The binder covered a mixed surface on the ribonuclease P protein component from a Gammaproteobacteria bacterium. This surface took in a helix bearing aromatic and charged side chains, several largely hydrophobic strands, and neighbouring stretches rich in proline, lysine and arginine. Nothing was tested in an assay, so every structure and every effect on binding described here is a model's prediction.

The target sequence was: MAACSWGTLGEADSPGGVQTTSSMATQSFGKDRRLRSRAEFDPVFDQTQVRLSRRGIVMLARRNQLSRSRLGMVVPKKSLNLASDRSRLKRVIREAFRRDQTLHQGSGVDVVVLSRPGFRAKDSRALLLDLFGQLKQCFAALECG

The starting binder, a miniprotein of 63 residues, was: PPDIYYILYEDQDGNQMDEMVDSKEELKELLEEIKREGYDQSTVVIYLEQDGKYRRYYPEELQ

Co-folded model of the target and the binder:
């Protein structure tokens, strides 16, 4: 069940585009594609536009005012006890985020993916692919409505 | 379903630390531990999950 809310998304705030320090920025998942500070996390939690939840994974998202999408991950030890499992989940999330072509075209989206108590790591790749697919459908619906 | 508190903060090296507790008592204990360990208090943020909704949670609410 997608919880979509209406909002006017601002286009990129600079016509010159995003300046990168790397000639290969589009080929890697760099720090400019991560949510890192509370100032970056807060709007996604407080002003969520799309909220998806399935089998212990929650995806929160909103349009940003950038020409790029960013990913935040919250995978607490209590949700997934083994460090190797947490690392594997984070890798699956990053891969799903990075490889989604439509998520990175046009106006940017800030996405937070978090694991809740009781989450089981099995089948997480399929789960994340489905959730990112639903996320795109929700934003398309918001913009066509 | 119980209220869930997600706590994000940075360790001494600037790495993101993620913690989760499901009671105000555990939250108080965790916040005191973070302070005792000398971590930068300005990086601490709490999000409350309640009935499938999320909001910023402020330590002053722990009264």
């Amino acid at each position: 069940m997608a919880a979509c809310s209406w909002g006017t998304l601002g286009e990129a705030d600079s016509p010159g585009g995003v300046q990168t320090t790397s000639s290969m920025a589009t080929q890697s998942f760099g720090k400019d594609r991560r949510l890192r500070s509370r100032a970056e996390f807060d709007p996604v939690f407080d002003q969520t536009q799309v909220r998806l939840s399935r089998r212990g994974i929650v995806m929160l998202a909103r349009r940003n005012q950038l020409s790029r999408s960013r990913l935040g991950m919250v995978v607490p030890k209590k949700s997934l006890n083994l460090a190797s499992d947490r690392s594997r989940l984070k890798r699956v999330i990053r891969e799903a985020f990075r490889r989604d072509q439509t998520l990175h075209q046009g106006s940017g989206v800030d996405v937070v993916v978090l694991s809740r108590p009781g989450f089981r790591a099995k089948d997480s790749r399929a789960l994340l692919l489905d959730l990112f697919g639903q996320l795109k459908q929700c934003f398309a619906a918001l913009e066509c409505g | 379903p119980p209220d869930i508190y997600y706590i994000l903060y940075e360790d001494q090296d600037g790495n993101q630390m993620d913690e989760m507790v499901d009671s105000k008592e555990e939250l108080k204990e965790l916040l005191e531990e973070i302070k005792r360990e000398g971590y930068d208090q300005s990086t601490v943020v709490i999000y409350l999950e309640q009935d499938g909704k999320y909001r910023r949670y402020y330590p002053e609410e722990l009264q």

The binder presented four strands to the target. Each trial made one or two substitutions in the binder and was compared with the reference, the best design up to that point, which at first was the starting sequence.

The first trial changed tyrosine 6 to histidine and scored far below the reference. In the binder's first strand, Tyr6 had rested against the target's Pro76 and Leu114. With histidine there, the complex could not be modelled reliably. A smaller, more polar ring probably made a poor cover for these nonpolar side chains.

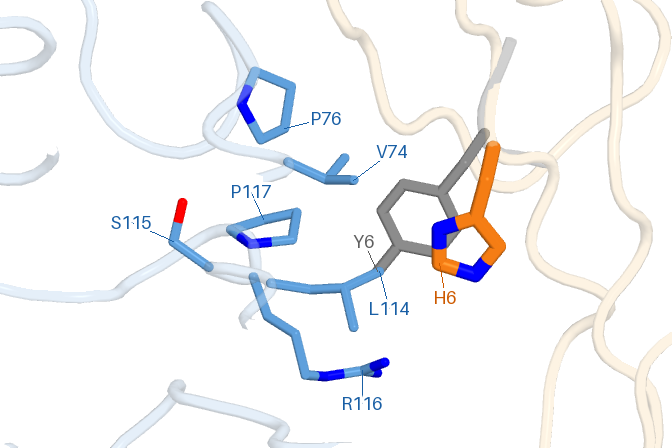
Tyrosine 6 to histidine near the target's Pro76 and Leu114, with the old side chain gray, the new one orange and target residues blue. Here and below, any dashes link polar atoms that lie close in one sampled model; a bond that most other predictions lack is treated as absent in the text.

Trial 2 combined valine 21 to isoleucine with arginine 56 to leucine, and the modelled interface deteriorated sharply. The binder's Val21, in the second strand, had only grazed the target's Lys78. Arg56, in the fourth, had formed a salt bridge with the target's Asp42 and a backbone hydrogen bond to Asp46. The variant had no dependable placement. Losing the salt bridge was a plausible cause, although the two substitutions were not separated.

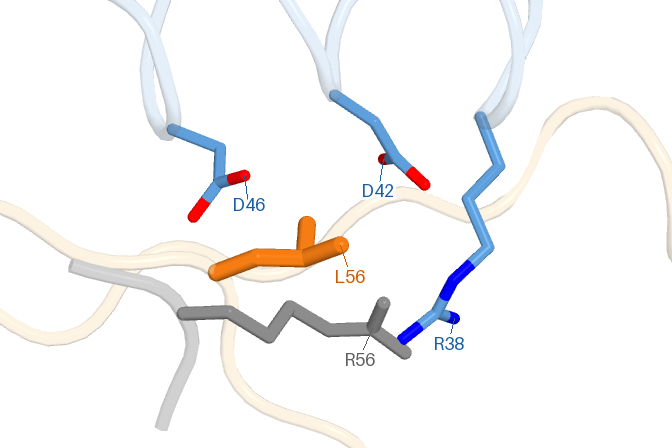
Arginine 56 to leucine, with the target's Arg38, Asp42 and Asp46.

Changing methionine 20 to glutamine in trial 3 gave a design that scored below the reference. From the second strand, methionine had reached across the target's Pro76, Lys78, Ser79, Arg116 and Pro117. Glutamine kept the prolines and the lysine but lost the others, and a new salt bridge from the binder's Asp22 to Lys78 did not compensate. A flexible, nonpolar side chain seemed to suit this proline-lined patch better than an amide of similar length.

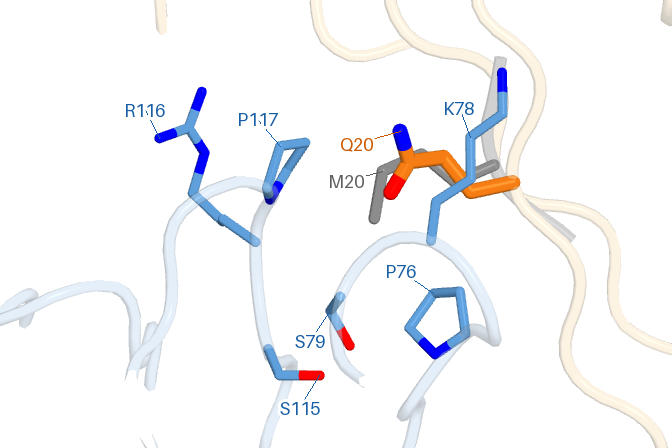
Methionine 20 to glutamine among the target's Pro76, Lys78, Ser79, Arg116 and Pro117.

In trial 4, glutamate 19 to methionine and tyrosine 54 to methionine together scored far below the reference. The binder's Glu19 had been marginal, just brushing the target's Pro76, whereas Tyr54 in the fourth strand had covered the target's Phe45, Val58 and Leu60. No trustworthy complex emerged. Removing a broad ring from that hydrophobic patch was the likelier cause, though either change could have contributed.

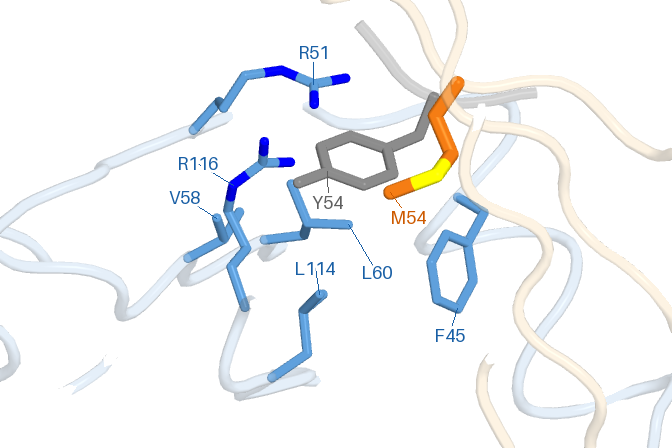
Tyrosine 54 to methionine beside the target's Phe45, Val58 and Leu60.

Trial 5 took glutamate 49 to serine, and the modelled interface deteriorated greatly. This third-strand glutamate had lain along the target's Arg116 and formed a salt bridge with it. Serine still made a hydrogen bond to the arginine, and the binder's Tyr6 gained one to the backbone of the target's Ser115. Neutral hydrogen bonds were apparently no replacement for the charge and reach of glutamate.

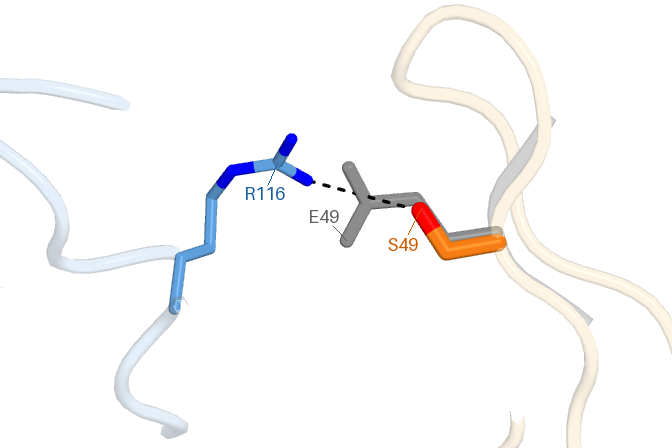
Glutamate 49 to serine, with the target's Arg116.

Trial 6 made two loop substitutions, serine 42 to tyrosine and glycine 52 to tyrosine, and scored far below the reference. The binder's Ser42 had made a backbone hydrogen bond to the target's Arg38, which Tyr42 only skimmed, while position 52 remained at the fringe of the target's Arg51. Despite some new contacts, the binder's Gln16, Val45 and Tyr47 lost their hold on the target's Met73, Arg38 and Phe41, respectively. One or both bulky rings may have shifted how the binder sat.

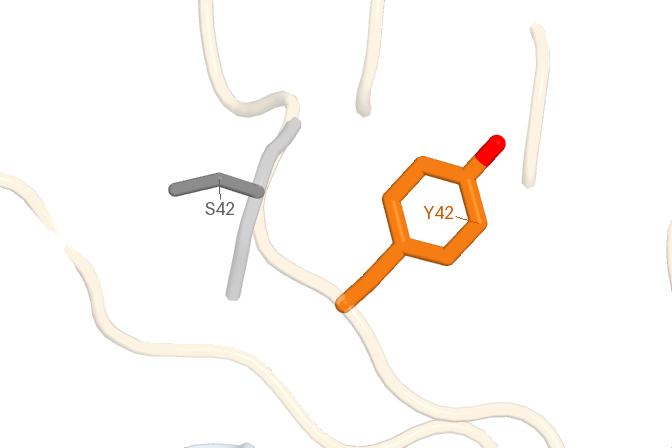
Serine 42 to tyrosine, with the old binder superimposed on the new pose and no target residue near enough to draw.

With leucine 8 to tryptophan and lysine 53 to glutamate, trial 7 scored far below the reference. The binder's Leu8, in the first strand, had nestled against the target's Phe41 and Val74, while Lys53 had no consistent partner. The variant's position on the target was uncertain. Tryptophan may have been too large for the space leucine filled, but the charge reversal could not be excluded as a cause.

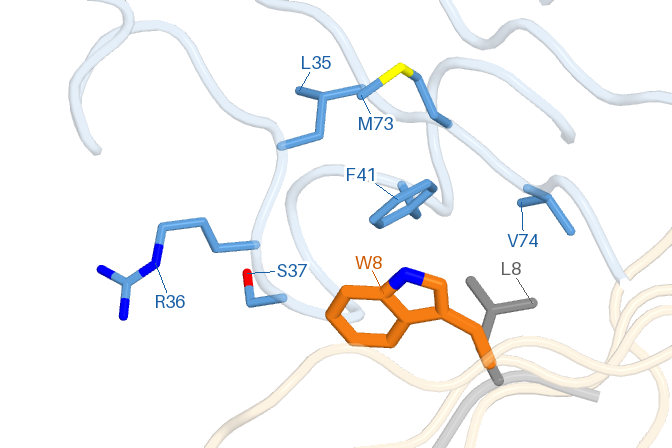
Leucine 8 to tryptophan near the target's Phe41, Met73 and Val74.

Trial 8 paired glutamate 10 to aspartate with aspartate 22 to tyrosine, and the modelled interface improved. Neither original residue had steadily touched the target, nor did the new Asp10. Tyr22, however, reached from a loop to lie against the target's Pro117, and the binder's Asp18 gained contact with the target's Val75. The binder's Met20 lost the target's Ser79, and its Glu26 lost a salt bridge to Lys78. Aromatic rings pair well with proline, which could explain the gain, although neither substitution was tried alone. Both were carried into the new reference.

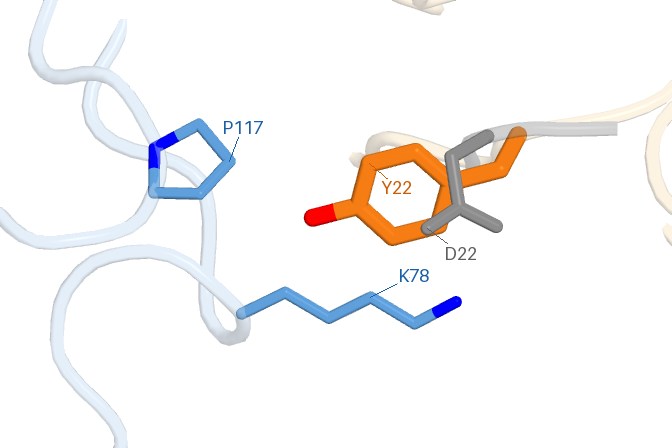
Aspartate 22 to tyrosine, with the target's Lys78 and Pro117.

When trial 9 changed tyrosine 47 to phenylalanine, the design scored far below this reference. The third-strand tyrosine had sat against the target's Phe41, Asp42 and Phe45, hydrogen bonding to both the side chain and the backbone of Asp42. Phenylalanine lost those bonds and lay against Phe45, Val74 and Leu114 instead. Contacts rearranged elsewhere too, with the binder's Gln16 and Ser42 losing their hydrogen bonds. The hydroxyl had probably held the ring in place and helped to position the whole binder.

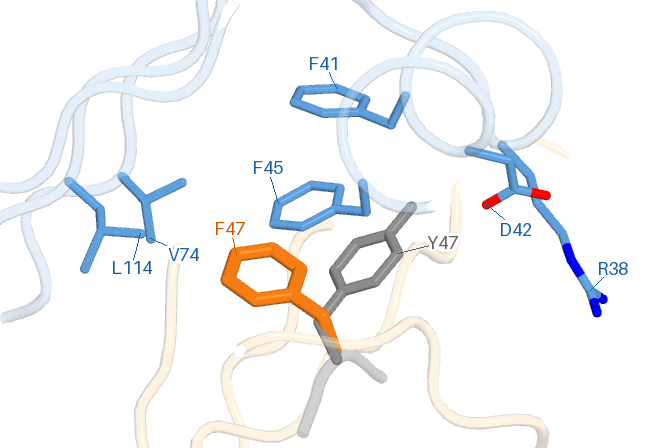
Tyrosine 47 to phenylalanine among the target's Phe41, Asp42, Phe45, Val74 and Leu114.

Trial 10 introduced glutamate 49 to alanine and arginine 56 to glycine, and the modelled interface deteriorated severely. These substitutions removed the side chains that had formed salt bridges with the target's Arg116 and Asp42, and no credible arrangement of the complex remained. The result agreed with the serine trial at position 49, but did not show what the glycine cost by itself.

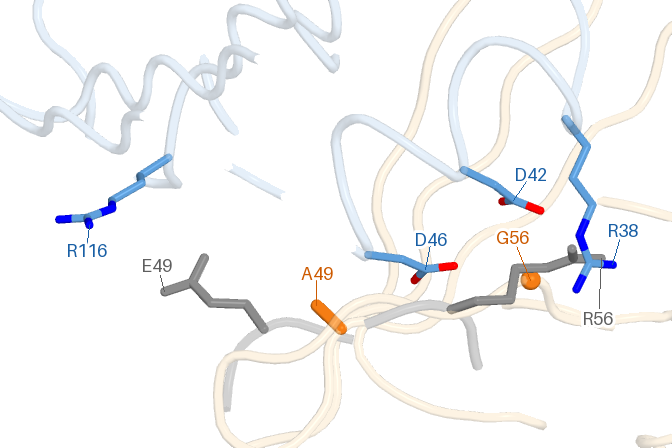
Arginine 56 to glycine and glutamate 49 to alanine, with the target's Arg38, Asp42, Asp46 and Arg116.

Aspartate 18 to asparagine and glutamate 19 to valine, made together in trial 11, scored far below the reference. In the second strand, Asn18 kept the hydrogen bond to the backbone of the target's Val75 and stayed against Val74 and Pro76, though it no longer nestled against Val75 itself. Position 19 remained peripheral, and the binder's Gln16 switched its hydrogen bond from the target's Met73 to Arg36. These modest changes hardly explained so large a drop. Removing two negative charges near a basic surface may have mattered.

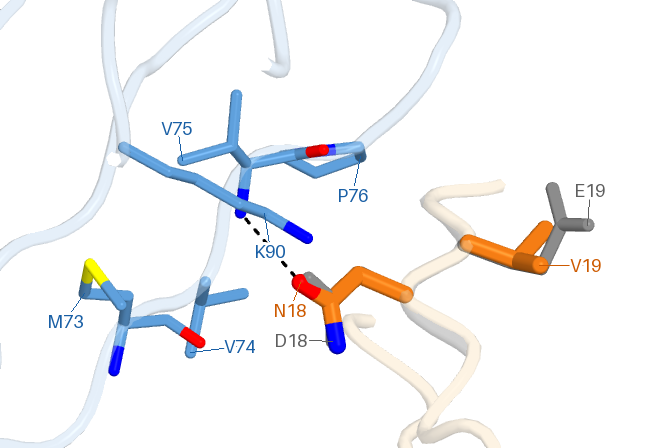
Aspartate 18 to asparagine and glutamate 19 to valine, beside the target's Met73, Val74, Val75, Pro76 and Lys90.

Trial 12 changed aspartate 18 to glycine and scored below the reference. Glycine made only glancing contact with the target's Val74, Val75 and Pro76, and the hydrogen bond to Val75 disappeared. New contacts formed elsewhere, but the binder's Ile4 and Tyr22 left the target's Pro117, and Tyr6 left Pro76. Aspartate thus seemed to help hold the binder against this stretch, perhaps through its charge as well as its hydrogen bond.

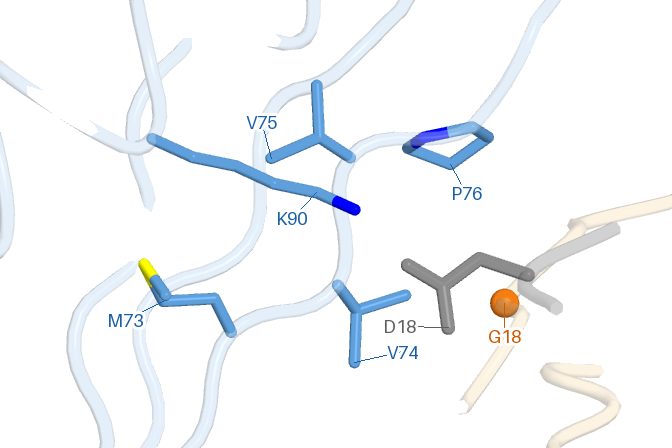
Aspartate 18 to glycine alongside the target's Val74, Val75 and Pro76.

In trial 13, tyrosine 47 to glutamate made the modelled interface deteriorate sharply. The ring that had met the target's Phe41 and Phe45 was gone, and the binder could not be placed with any certainty. A carboxylate would also be expected to repel the target's Asp42. Taken with the phenylalanine result, this suggested that the site needed both a ring and a hydrogen bond donor.

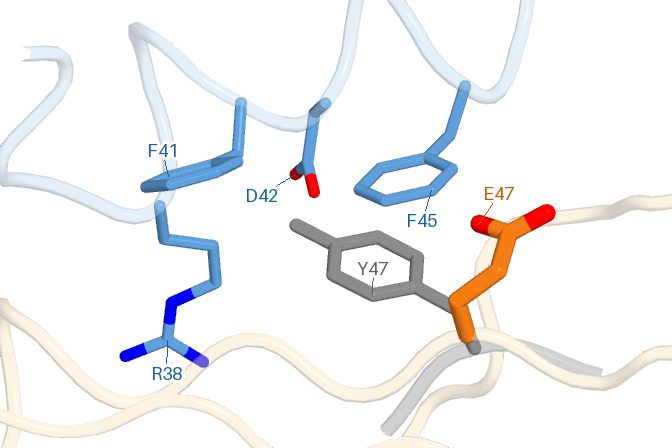
Tyrosine 47 to glutamate, with the target's Arg38, Phe41, Asp42 and Phe45.

Trial 14 changed valine 45 to alanine, and the design scored above the reference. In the binder's third strand, both residues lay against the target's Arg38, so the contacts did not explain the gain. The smaller side chain may have left the arginine more room. Ala45 joined Asp10 and Tyr22 in the new reference.

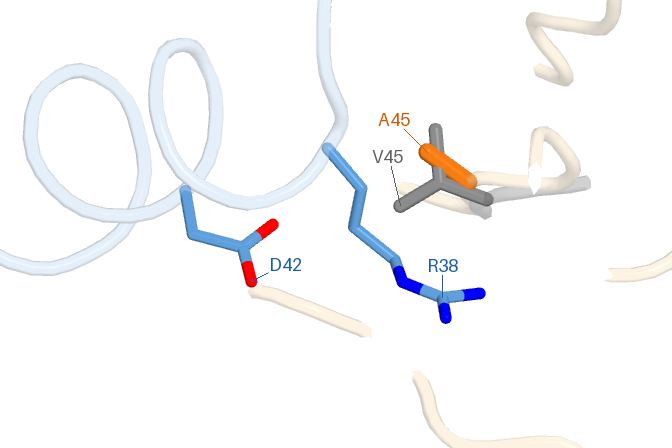
Valine 45 to alanine near the target's Arg38 and Asp42.

Trial 15 combined glutamate 19 to valine with tyrosine 47 to glutamate and scored far below the reference. The binder's Glu19 had been at the edge of the target's Pro76, while Tyr47 had still engaged Phe41, Asp42 and Phe45. Again the complex could not be modelled dependably. Glutamate at position 47 had already done this alone, so the trial revealed little about the valine.

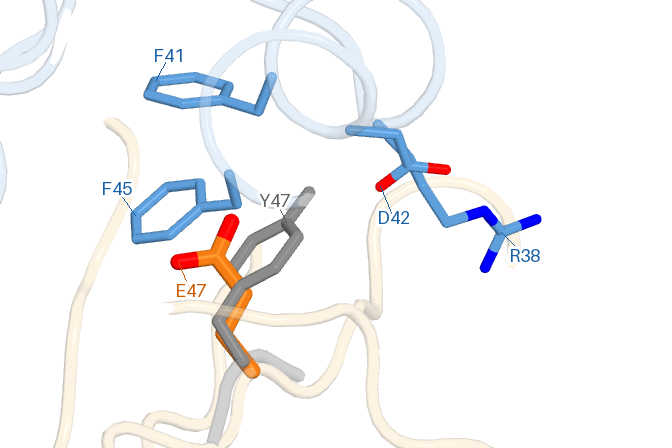
Tyrosine 47 to glutamate, with the variant superimposed on the earlier design's pose beside the target's Arg38, Phe41, Asp42 and Phe45.

The modelled interface deteriorated with tyrosine 54 to leucine in trial 16. Tyrosine had spanned the target's Phe45, Arg51, Val58 and Leu60, whereas leucine reached only Phe45 and Leu60. Hydrophobic character alone seemed insufficient here. The patch appeared to favor the breadth of a ring, consistent with the earlier trial that included methionine at this position.

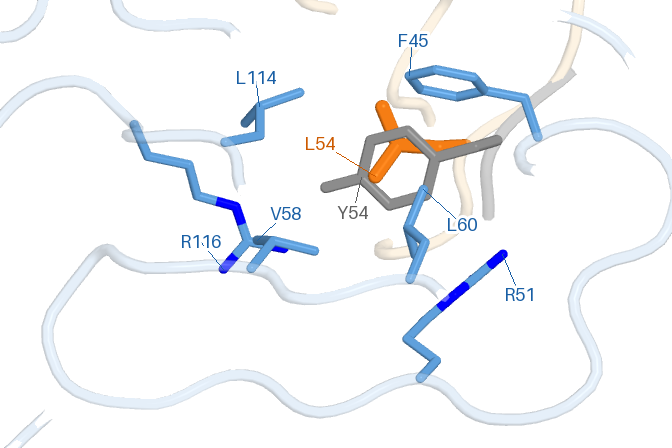
Tyrosine 54 to leucine against the target's Phe45, Arg51, Val58 and Leu60.

Trial 17, arginine 56 to lysine, scored about level with the reference. Lysine preserved the salt bridge to the target's Asp42 and the backbone hydrogen bond to Asp46. It gave up contact with the target's Arg38, but also avoided sitting close to that like charge. Either basic residue appeared to serve, and the reference kept its arginine.

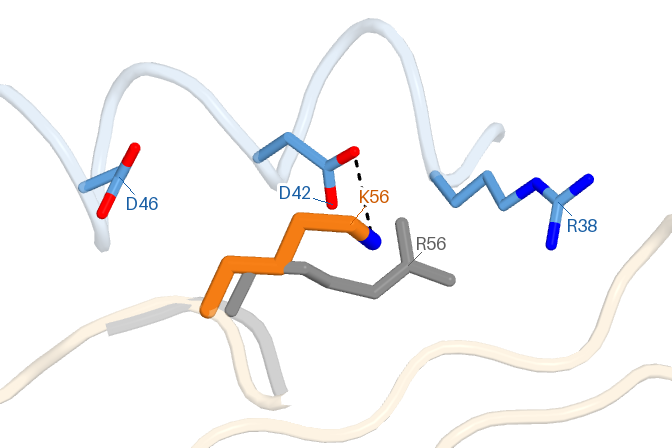
Arginine 56 to lysine, with the target's Arg38, Asp42 and Asp46.

Trial 18 changed isoleucine 4 to phenylalanine and scored below the reference. At the start of the first strand, isoleucine had touched the target's Pro117. Phenylalanine kept that contact and added Arg116, while the binder's Tyr22 and Tyr54 gained the target's Lys78 and Leu114, respectively. The contacts offered no clear reason for the decline, a reminder that touching more of the target need not improve a design.

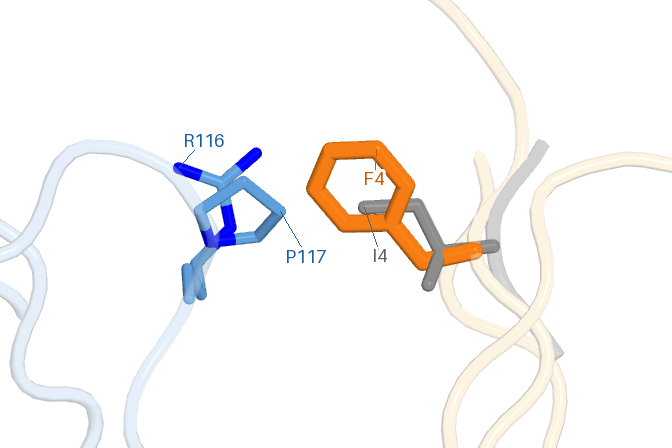
Isoleucine 4 to phenylalanine next to the target's Arg116 and Pro117.

The best design overall came from trial 14 and carried glutamate 10 to aspartate, aspartate 22 to tyrosine and valine 45 to alanine. It scored far above the starting binder, and its interface was predicted with confidence.

Its sequence was: PPDIYYILYDDQDGNQMDEMVYSKEELKELLEEIKREGYDQSTVAIYLEQDGKYRRYYPEELQ

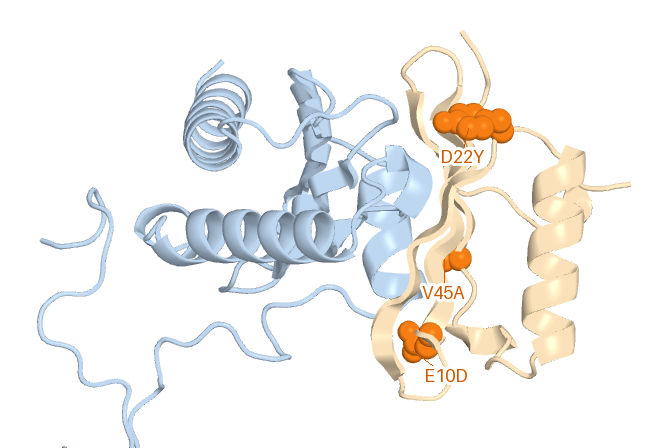
The whole final complex, with the target pale blue, the binder pale orange and the side chains that differ from the start shown as orange spheres.

Against this target, the predictions favored tyrosines at the binder's main hydrophobic contacts: Tyr47 on the target's Phe41 and Phe45 with a hydrogen bond to Asp42, Tyr54 across Phe45, Val58 and Leu60, and Tyr6 on Pro76 and Leu114. Around the target's prolines they favored the binder's Met20 and Ile4, and probably Tyr22. The preferred charged residues were Glu49 opposite the target's Arg116, Asp18 beside the backbone of Val75, and arginine or lysine at position 56 opposite Asp42. Facing the target's Arg38, alanine was preferred to valine at binder position 45.

The predictions argued against removing the hydroxyl or ring of the binder's Tyr47, shrinking Tyr6 or Tyr54, making position 20 polar, putting phenylalanine at position 4, or giving up the acidic side chains at 18 and 49. Less certainly, because these substitutions came in pairs, they also argued against an uncharged residue at 56 and against bulky rings in place of the binder's Leu8, Ser42 or Gly52.